Student: A phenylalanine stands out on a loop at this site, in a C1q domain-containing protein from Potamilus streckersoni. Here are the sequences.

Target: MAGVCCITPPQDERGYSLKGVKRSPVVPKVAFTATISNTLSGLNNLGQPLVFDDVHLNIGNGYNKQSGLFLAPVSGLYLILMTISTDYSTGPDVVVVRNGSRLCATIPSMNDHLYAGSPCNVIVQLMQGDEVWAKVYSRFATDRIRDGMWSTFSVALLSMDGSTSS

Starting minibinder: MTLEEFKEVVKELLKKGLIDEKTAEKLIEKFIKLKELGEDYEYDLRKFYKALKGSIFLVKDGEMTKEEAEKEIENVLRVMEEFLQ

This is the structural model for those sequences.
């Protein structure tokens, strides 16, 4: 990487200009964070997306709160974070998938009378147009997913493919 | 998880009138068969236990009727049978 930035008025869209230093390409901001408005129960849902309908942030507009899908707007390295919180009843397994292929999964709490969050966090390469979503495996009417800040889903672009080659 | 732990929740279901003795016997039978298949099913056995125990808690809390709990327990039995196929 080139050296330390010296700030000047806009020279081009790649950030800053410093004498004798080639500028790094600007990485677009892509990020979302969403939560769930209401505790979900009676899920009996095999393979449909879990929808995080309470969107707090959606830079790059990759997340669709109606479908529960994140579409990668650019190819690159992404951070994916999901926490699924359950109460003292049962909770479903929730699996983060990329185009249907499993990336990571949560394990619901097995403790009686406790609320607990289970994380599924991964760094992955995505191609533009890849679909990332939370796939629910619920077989029991007792399965519940806690609402509000207790269950969250976030994806953020860390670096864009080709940022060093184009 | 142990057979004794699982039997305790089955006994509680009987006491609460959520299952009959025939259903209790089936639940125990399926648990034993799944346990015999090996450690790969330990997570699932724990989930079956929690679904049964969750039915008791939700009925107590007014979140589930006794009729709904009876249906859920039959569903647990059906899922256990699917794992044995």
């Amino acid at each position: 990487m080139a050296g330390v930035c010296c700030i000047t008025p806009p020279q081009d869209e790649r950030g800053y200009s410093l004498k004798g230093v080639k500028r790094s390409p600007v990485v677009p901001k892509v990020a979302f964070t969403a939560t769930i408005s209401n505790t979900l129960s009676g899920l009996n849902n095999l393979g449909q997306p879990l929808v995080f309908d309470d969107v707090h942030l959606n830079i790059g507009n990759g997340y669709n709160k109606q479908s529960g899908l994140f579409l990668a707007p650019v190819s690159g390295l992404y951070l994916i974070l999901m926490t699924i919180s359950t109460d003292y009843s049962t909770g479903p397994d929730v699996v983060v998938v990329r185009n249907g292929s499993r990336l990571c999964a949560t394990i619901p709490s097995m403790n009686d009378h406790l609320y607990a969050g289970s994380p599924c966090n991964v760094i992955v390469q995505l191609m533009q147009g890849d679909e990332v979503w939370a796939k629910v495996y619920s077989r029991f009417a007792t399965d519940r997913i806690r609402d509000g800040m207790w269950s969250t889903f976030s994806v953020a672009l860390l670096s864009m493919d080709g940022s060093t080659s184009s | 998880m142990t057979l004794e732990e699982f039997k305790e929740v089955v006994k509680e279901l009987l006491k609460k009138g959520l299952i009959d003795e025939k259903t209790a016997e089936k639940l125990i039978e399926k648990f034993i068969k799944l346990k015999e298949l090996g450690e790969d099913y330990e997570y699932d056995l724990r989930k079956f236990y929690k679904a049964l125990k969750g039915s008791i808690f939700l009925v107590k809390d007014g979140e589930m009727t006794k009729e709904e709990a009876e249906k859920e327990i039959e569903n647990v039995l059906r899922v256990m049978e699917e794992f044995l196929q």

What surrounds that ring?

Tutor: The target's Phe140 shares a loop with Arg139, Ala141, Thr142 and Arg144. Other loops present Tyr88, Met110 and Asp112, while Asp93 sits on a strand. Positions up to 85 in our discussion are the binder's, and higher ones are the target's. All structures and binding effects here are model predictions, so experiments might show otherwise.

Student: Taking the best design so far as the baseline each time, what do Lys53Met and Gly54Ala do in helix 3?

Tutor: Predicted binding is essentially unchanged. Methionine gives up the salt bridge to target Asp112, while alanine fits against Ser89 and Thr142. Loss and gain may cancel, and the baseline stays.

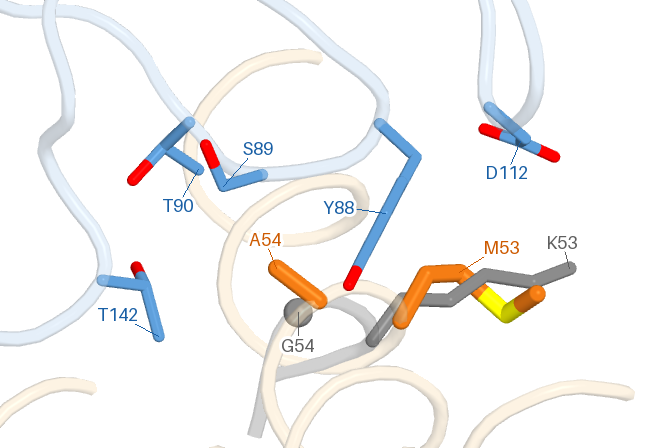
Lys53Met and Gly54Ala near Ser89, Asp112 and Thr142, with old side chains gray, new ones orange and target residues blue. Only one of the repeated predictions is pictured each time, with dashes for its possible hydrogen bonds; the description keeps to bonds found in a majority of the models.

Student: What about Tyr49His in helix 3 with Glu63Trp in the following loop?

Tutor: The calculation disfavors this mutant and finds no reliable pose. Tyr49 only grazes target Asp112, but Glu63 pairs with Arg144, so losing that charge is a plausible cause.

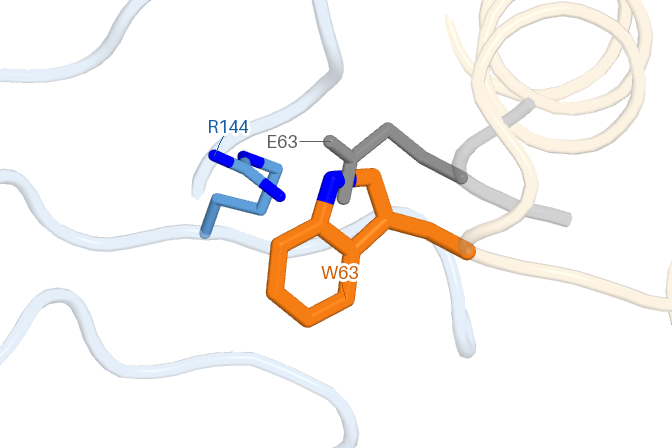
Glu63Trp beside target Arg144.

Student: And Lys53Pro with Gly54Tyr?

Tutor: It comes out behind in the prediction, with its placement uncertain. Methionine and alanine are tolerated here, so I suspect that proline disrupts the helix, or that tyrosine crowds target Ser89 and Thr142.

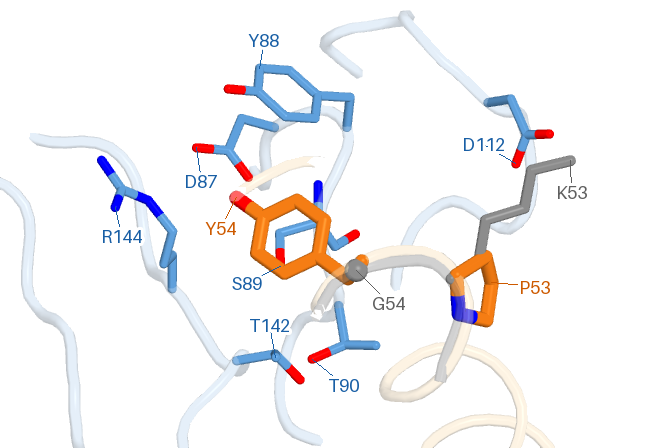
Lys53Pro and Gly54Tyr overlaid on the baseline pose, near target Ser89, Asp112 and Thr142.

Student: How does Phe57Asn in helix 3 fare with Glu72Arg in helix 4?

Tutor: It is a poorer predicted binder, without a dependable pose. In the baseline, Phe57 rests on target Tyr88 and His113, and Glu72 hydrogen-bonds to the Ala141 backbone. A shorter side chain at 57 or reversed charge at 72 could be responsible.

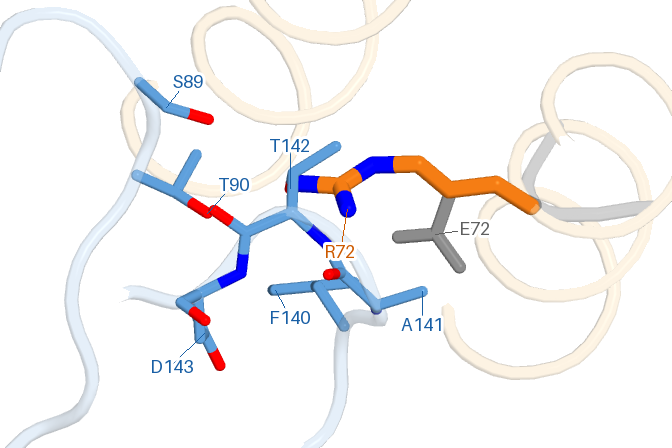
Glu72Arg overlaid on the baseline pose, near target Phe140, Ala141 and Thr142.

Student: What happens with Glu5Lys in helix 1 and Arg46Phe in helix 3?

Tutor: The pair is predicted to strengthen binding and becomes the baseline. Glu5 has no lasting contact, whereas lysine forms a salt bridge with target Asp112. Arg46 lies against Met110, and the phenyl ring covers Thr90 and Asn111 as well. Both charge matching and broader packing may help, though Lys50 loses its backbone hydrogen bonds to Ser89 and Ser109.

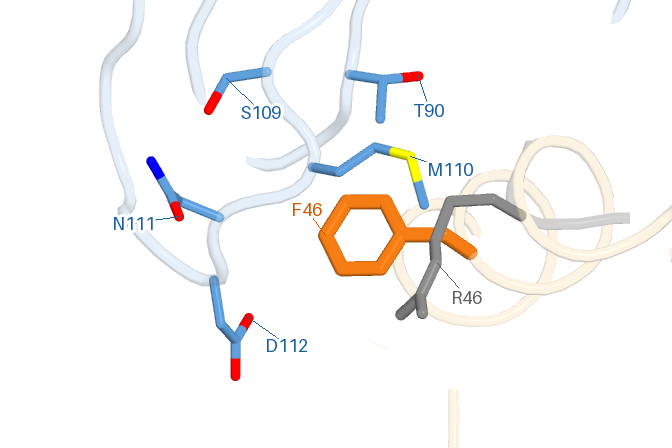
Arg46Phe near target Thr90, Met110 and Asn111.

Student: And Leu58Met in helix 3 with Ile73Ala in helix 4?

Tutor: This mutant comes out ahead in the prediction, so both replacements carry forward. Methionine keeps leucine's packing on target Tyr88 and Thr142, though not Arg144 in this model, and position 73 makes no sustained contact either way. Meanwhile Glu63 settles against Tyr88, and Glu72 gains hydrogen bonds to Thr142. Perhaps the pair lets the binder seat more closely.

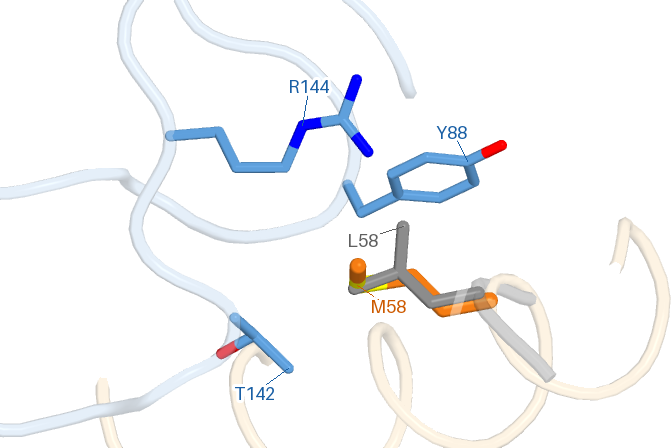
Leu58Met among target Tyr88, Thr142 and Arg144.

Student: What about Lys47Val and Phe48Asn, neighbors in helix 3?

Tutor: Predicted binding is much weaker. Valine still touches target Thr90 and Phe140, but loses lysine's salt bridge to Asp93 and hydrogen bonds to Thr90 and the Gly91 backbone. Asparagine hardly reaches Phe140, where Phe48 packs. I suspect the lost charge, although both changes remove contacts.

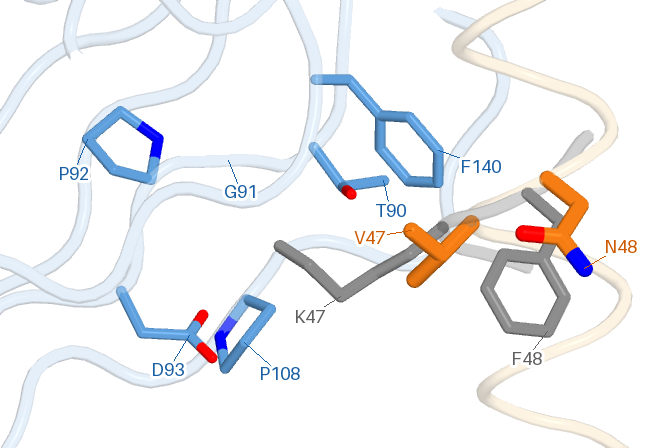
Lys47Val and Phe48Asn near target Thr90, Asp93 and Phe140.

Student: How about Lys50Leu in helix 3 with Glu72Lys?

Tutor: The calculation strongly disfavors it, and no trustworthy pose emerges. Baseline Lys50 pairs with target Asp112 and hydrogen-bonds to the His113 backbone, which leucine's side chain cannot do. Lysine at 72 also cannot accept hydrogen bonds as glutamate does, so both helices may lose an anchor.

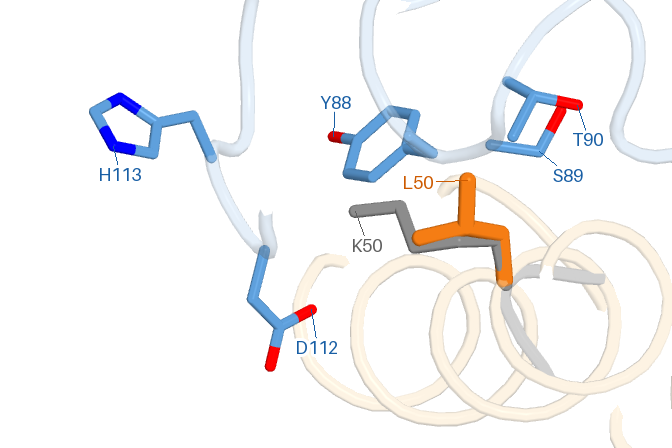
Lys50Leu overlaid on the baseline pose, near target Asp112 and His113.

Student: And Glu72Met with Val79Glu, both in helix 4?

Tutor: They are predicted to weaken binding greatly, leaving the pose unresolved. Methionine is a poor substitute for the carboxylate that engages target Ala141 and Thr142. Glutamate at 79 puts charge where valine packs against Arg139 and Phe140, which may add to the cost.

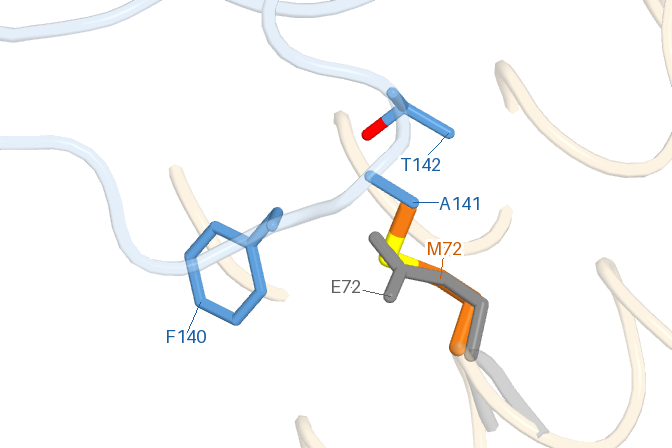
Glu72Met overlaid on the baseline pose, near target Phe140, Ala141 and Thr142.

Student: What do Tyr49Val and Glu63Pro do?

Tutor: The mutant falls far behind in the prediction and has no convincing placement. In this baseline Tyr49 hydrogen-bonds to target Asp112, while Glu63 pairs with Arg144. Neither new side chain can do those jobs, and proline may also distort the binder's loop.

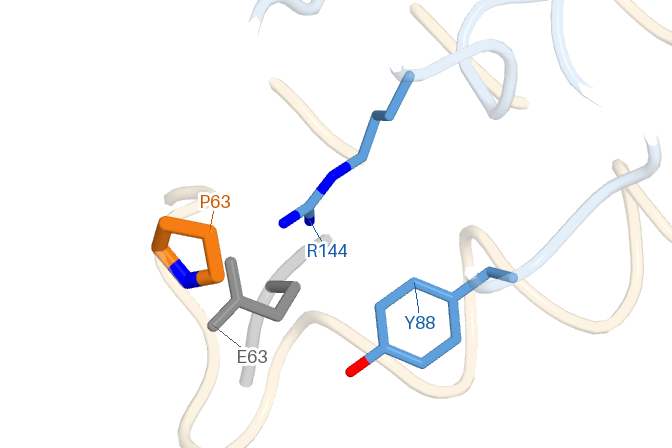
Glu63Pro overlaid on the baseline pose, near target Tyr88 and Arg144.

Student: What about Ile19Ala, in an earlier binder loop?

Tutor: It makes little difference to predicted binding. Neither side chain holds a contact with the target, and the baseline keeps isoleucine.

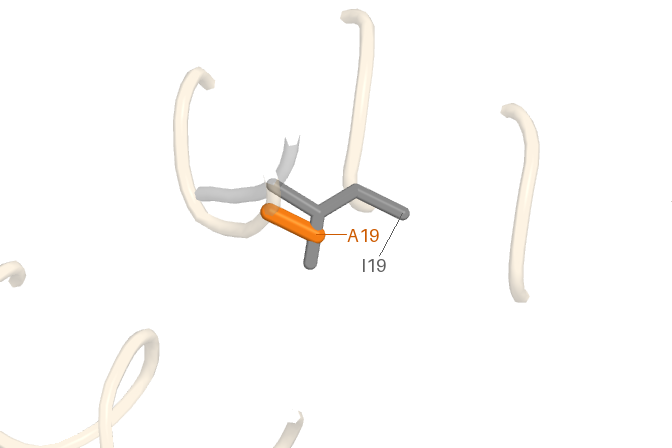
Ile19Ala, with no target residue close enough to draw.

Student: And Phe57Lys by itself?

Tutor: The calculation favors it, and it joins the baseline. Lysine retains the packing on target Tyr88 and also reaches Leu114. Its long, flexible hydrocarbon stem probably supplies that surface, so an aromatic ring appears unnecessary here.

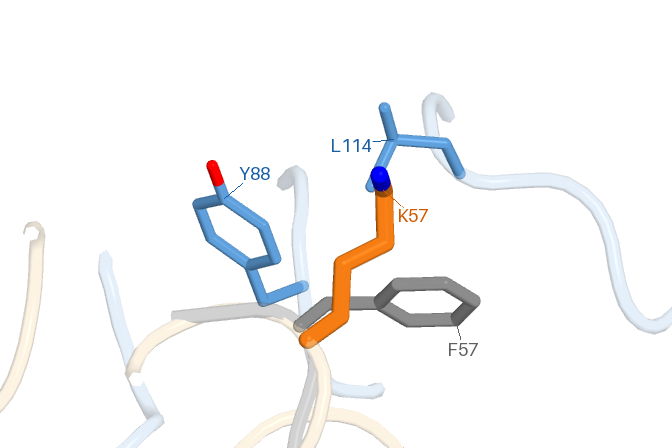
Phe57Lys beside target Tyr88 and Leu114.

Student: How does Asp61Tyr, late in helix 3, fare?

Tutor: It is a much poorer predicted binder. Aspartate's hydrogen bond to target Tyr88 gives way to ring packing. Despite new hydrogen bonds from Lys50 and Glu63, Lys5 loses Asp112, Tyr43 loses Pro108 and Phe46 loses Thr90. The bulky ring seems to shift the whole binder.

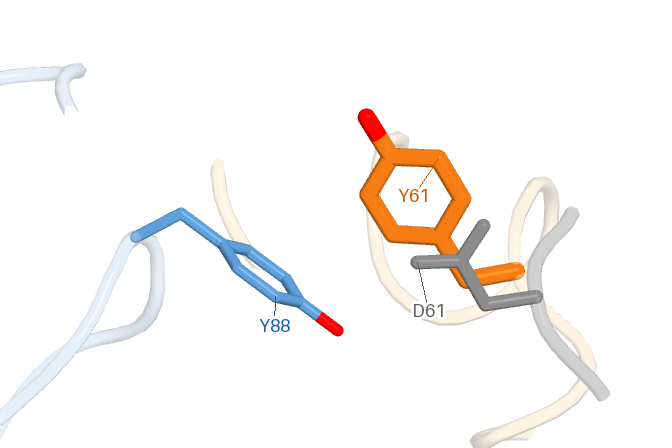
Asp61Tyr beside target Tyr88.

Student: What about Tyr43Met and Phe48Thr in helix 3?

Tutor: Predicted binding is stronger, and both enter the baseline. Methionine preserves the packing on target Pro108 and Met110 but drops tyrosine's hydrogen bond to Asp93. Threonine scarcely meets Phe140, and Lys47 loses touch with Gly91 and Phe140. These contacts do not explain the gain. Still, Phe48 is dispensable here, which points toward Lys47Val in the earlier pairing with Phe48Asn.

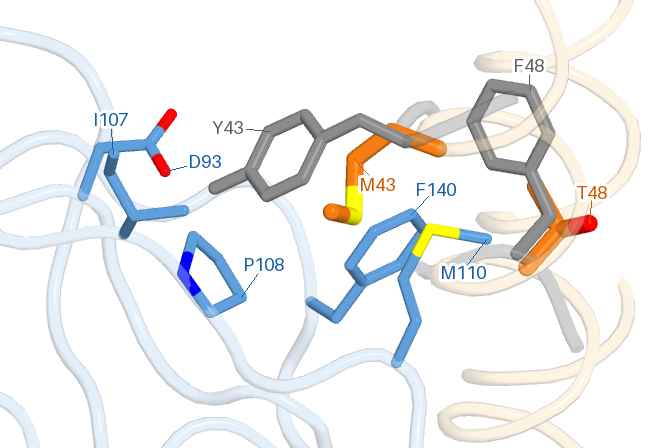
Tyr43Met and Phe48Thr near target Asp93, Pro108, Met110 and Phe140.

Student: And Glu63Tyr with Met64Val, in the loop between helices 3 and 4?

Tutor: Together they are predicted to weaken binding sharply. Tyrosine still lies on target Tyr88 but cannot form the salt bridge with Arg144. The shorter valine loses methionine's hold on Ala141 and Thr142, so the loop probably suffers at both positions.

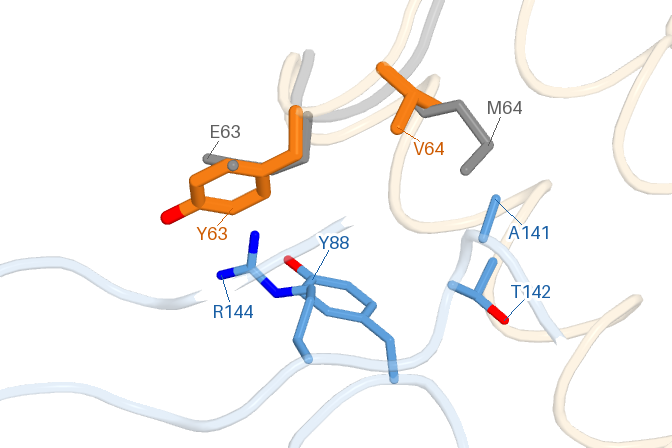
Glu63Tyr and Met64Val near target Tyr88, Ala141, Thr142 and Arg144.

Student: What does Met58Phe do?

Tutor: It comes out far behind in the prediction. In the current baseline, methionine touches target Tyr88, Thr142 and Arg144. Phenylalanine loses Tyr88, while Lys57 slips off Leu114 and Met43 off Pro108. A rigid ring apparently fits this space less well than an aliphatic chain.

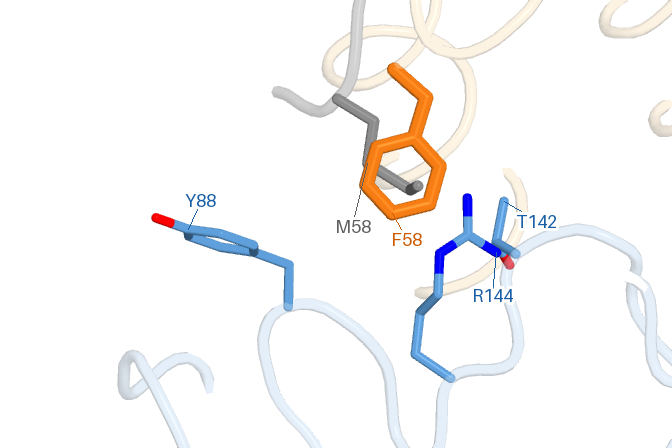
Met58Phe among target Tyr88, Thr142 and Arg144.

Student: How about Phe46Glu with Lys47Asp?

Tutor: This mutant is heavily disfavored by the calculation. Glutamate merely brushes target Met110, giving up the ring's broad packing. Position 47 loses its salt bridge to Asp93 and pairs with Arg139 instead, as does the binder's Asp44. Those new pairs do not compensate, perhaps because acids are ill suited to the surface around Asp93 and Asp112.

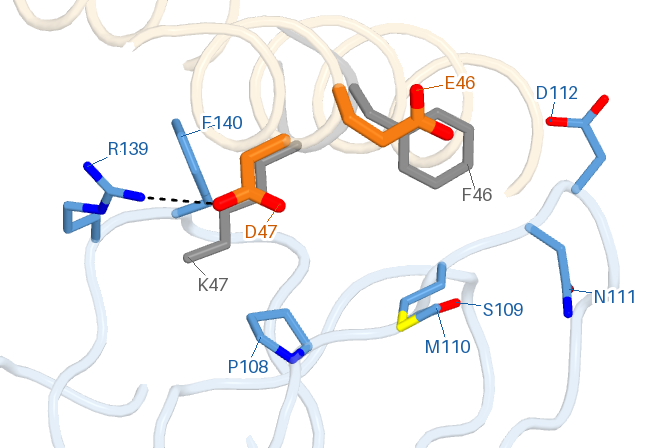
Phe46Glu and Lys47Asp near target Met110, Asp112, Arg139 and Phe140.

Student: And Glu63Phe with Glu72Gln?

Tutor: Predicted binding is far weaker, with no credible pose. Phenylalanine cannot form a salt bridge with target Arg144. Glutamine keeps glutamate's shape but not its charge, which may loosen the hydrogen bonds to Ala141 and Thr142. Their separate effects remain unknown.

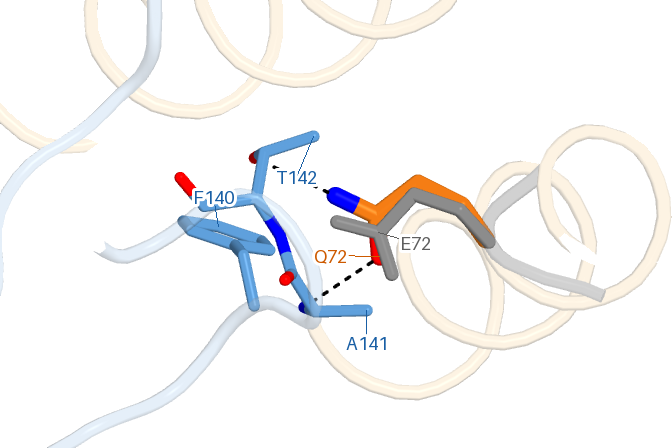
Glu72Gln near target Phe140, Ala141 and Thr142.

Student: Which design is best overall?

Tutor: The baseline carrying Glu5Lys, Tyr43Met, Arg46Phe, Phe48Thr, Phe57Lys, Leu58Met and Ile73Ala. It is a far better predicted binder than the start, with a confidently modelled interface.

Final sequence: MTLEKFKEVVKELLKKGLIDEKTAEKLIEKFIKLKELGEDYEMDLFKTYKALKGSIKMVKDGEMTKEEAEKEAENVLRVMEEFLQ

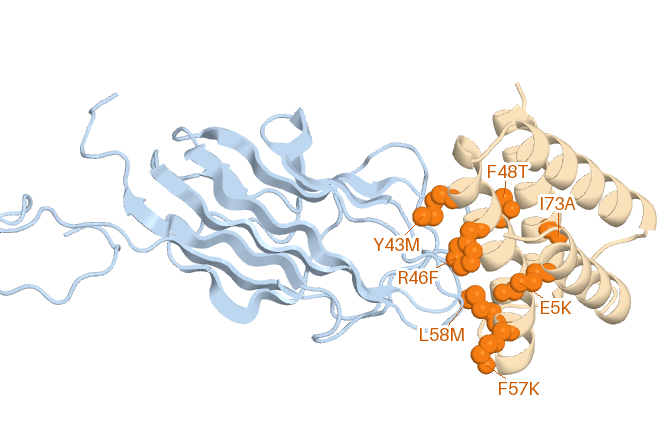
The final complex, with the target pale blue, the binder pale orange and side chains that differ from the start as orange spheres.

Student: So what does this target want from a binder?

Tutor: The predictions favor positive charge facing its acids: Lys47 at Asp93, and Lys5, Lys50 and the more replaceable Lys53 at Asp112, supported by Tyr49. They favor acids elsewhere: Asp61 at Tyr88, Glu63 at Arg144, and Glu72 along Ala141 and Thr142. Every mutant altering Glu63 or Glu72 falls behind in the prediction, though always with another replacement present.

For packing, they favor Met43 and Phe46 over target Met110, flexible Lys57 and Met58 against Tyr88, and Met64 on Ala141 and Thr142. The binder's Ala51, Val76 and Val79 surround Phe140, while Asn75 and Glu82 engage Arg139, though none of these is tested alone. The clearest things to avoid are aromatic rings at 58 and 61. Paired replacements also argue against acids at 46 and 47, proline at 53 or 63, and giving up the charges at 47, 50, 63 and 72.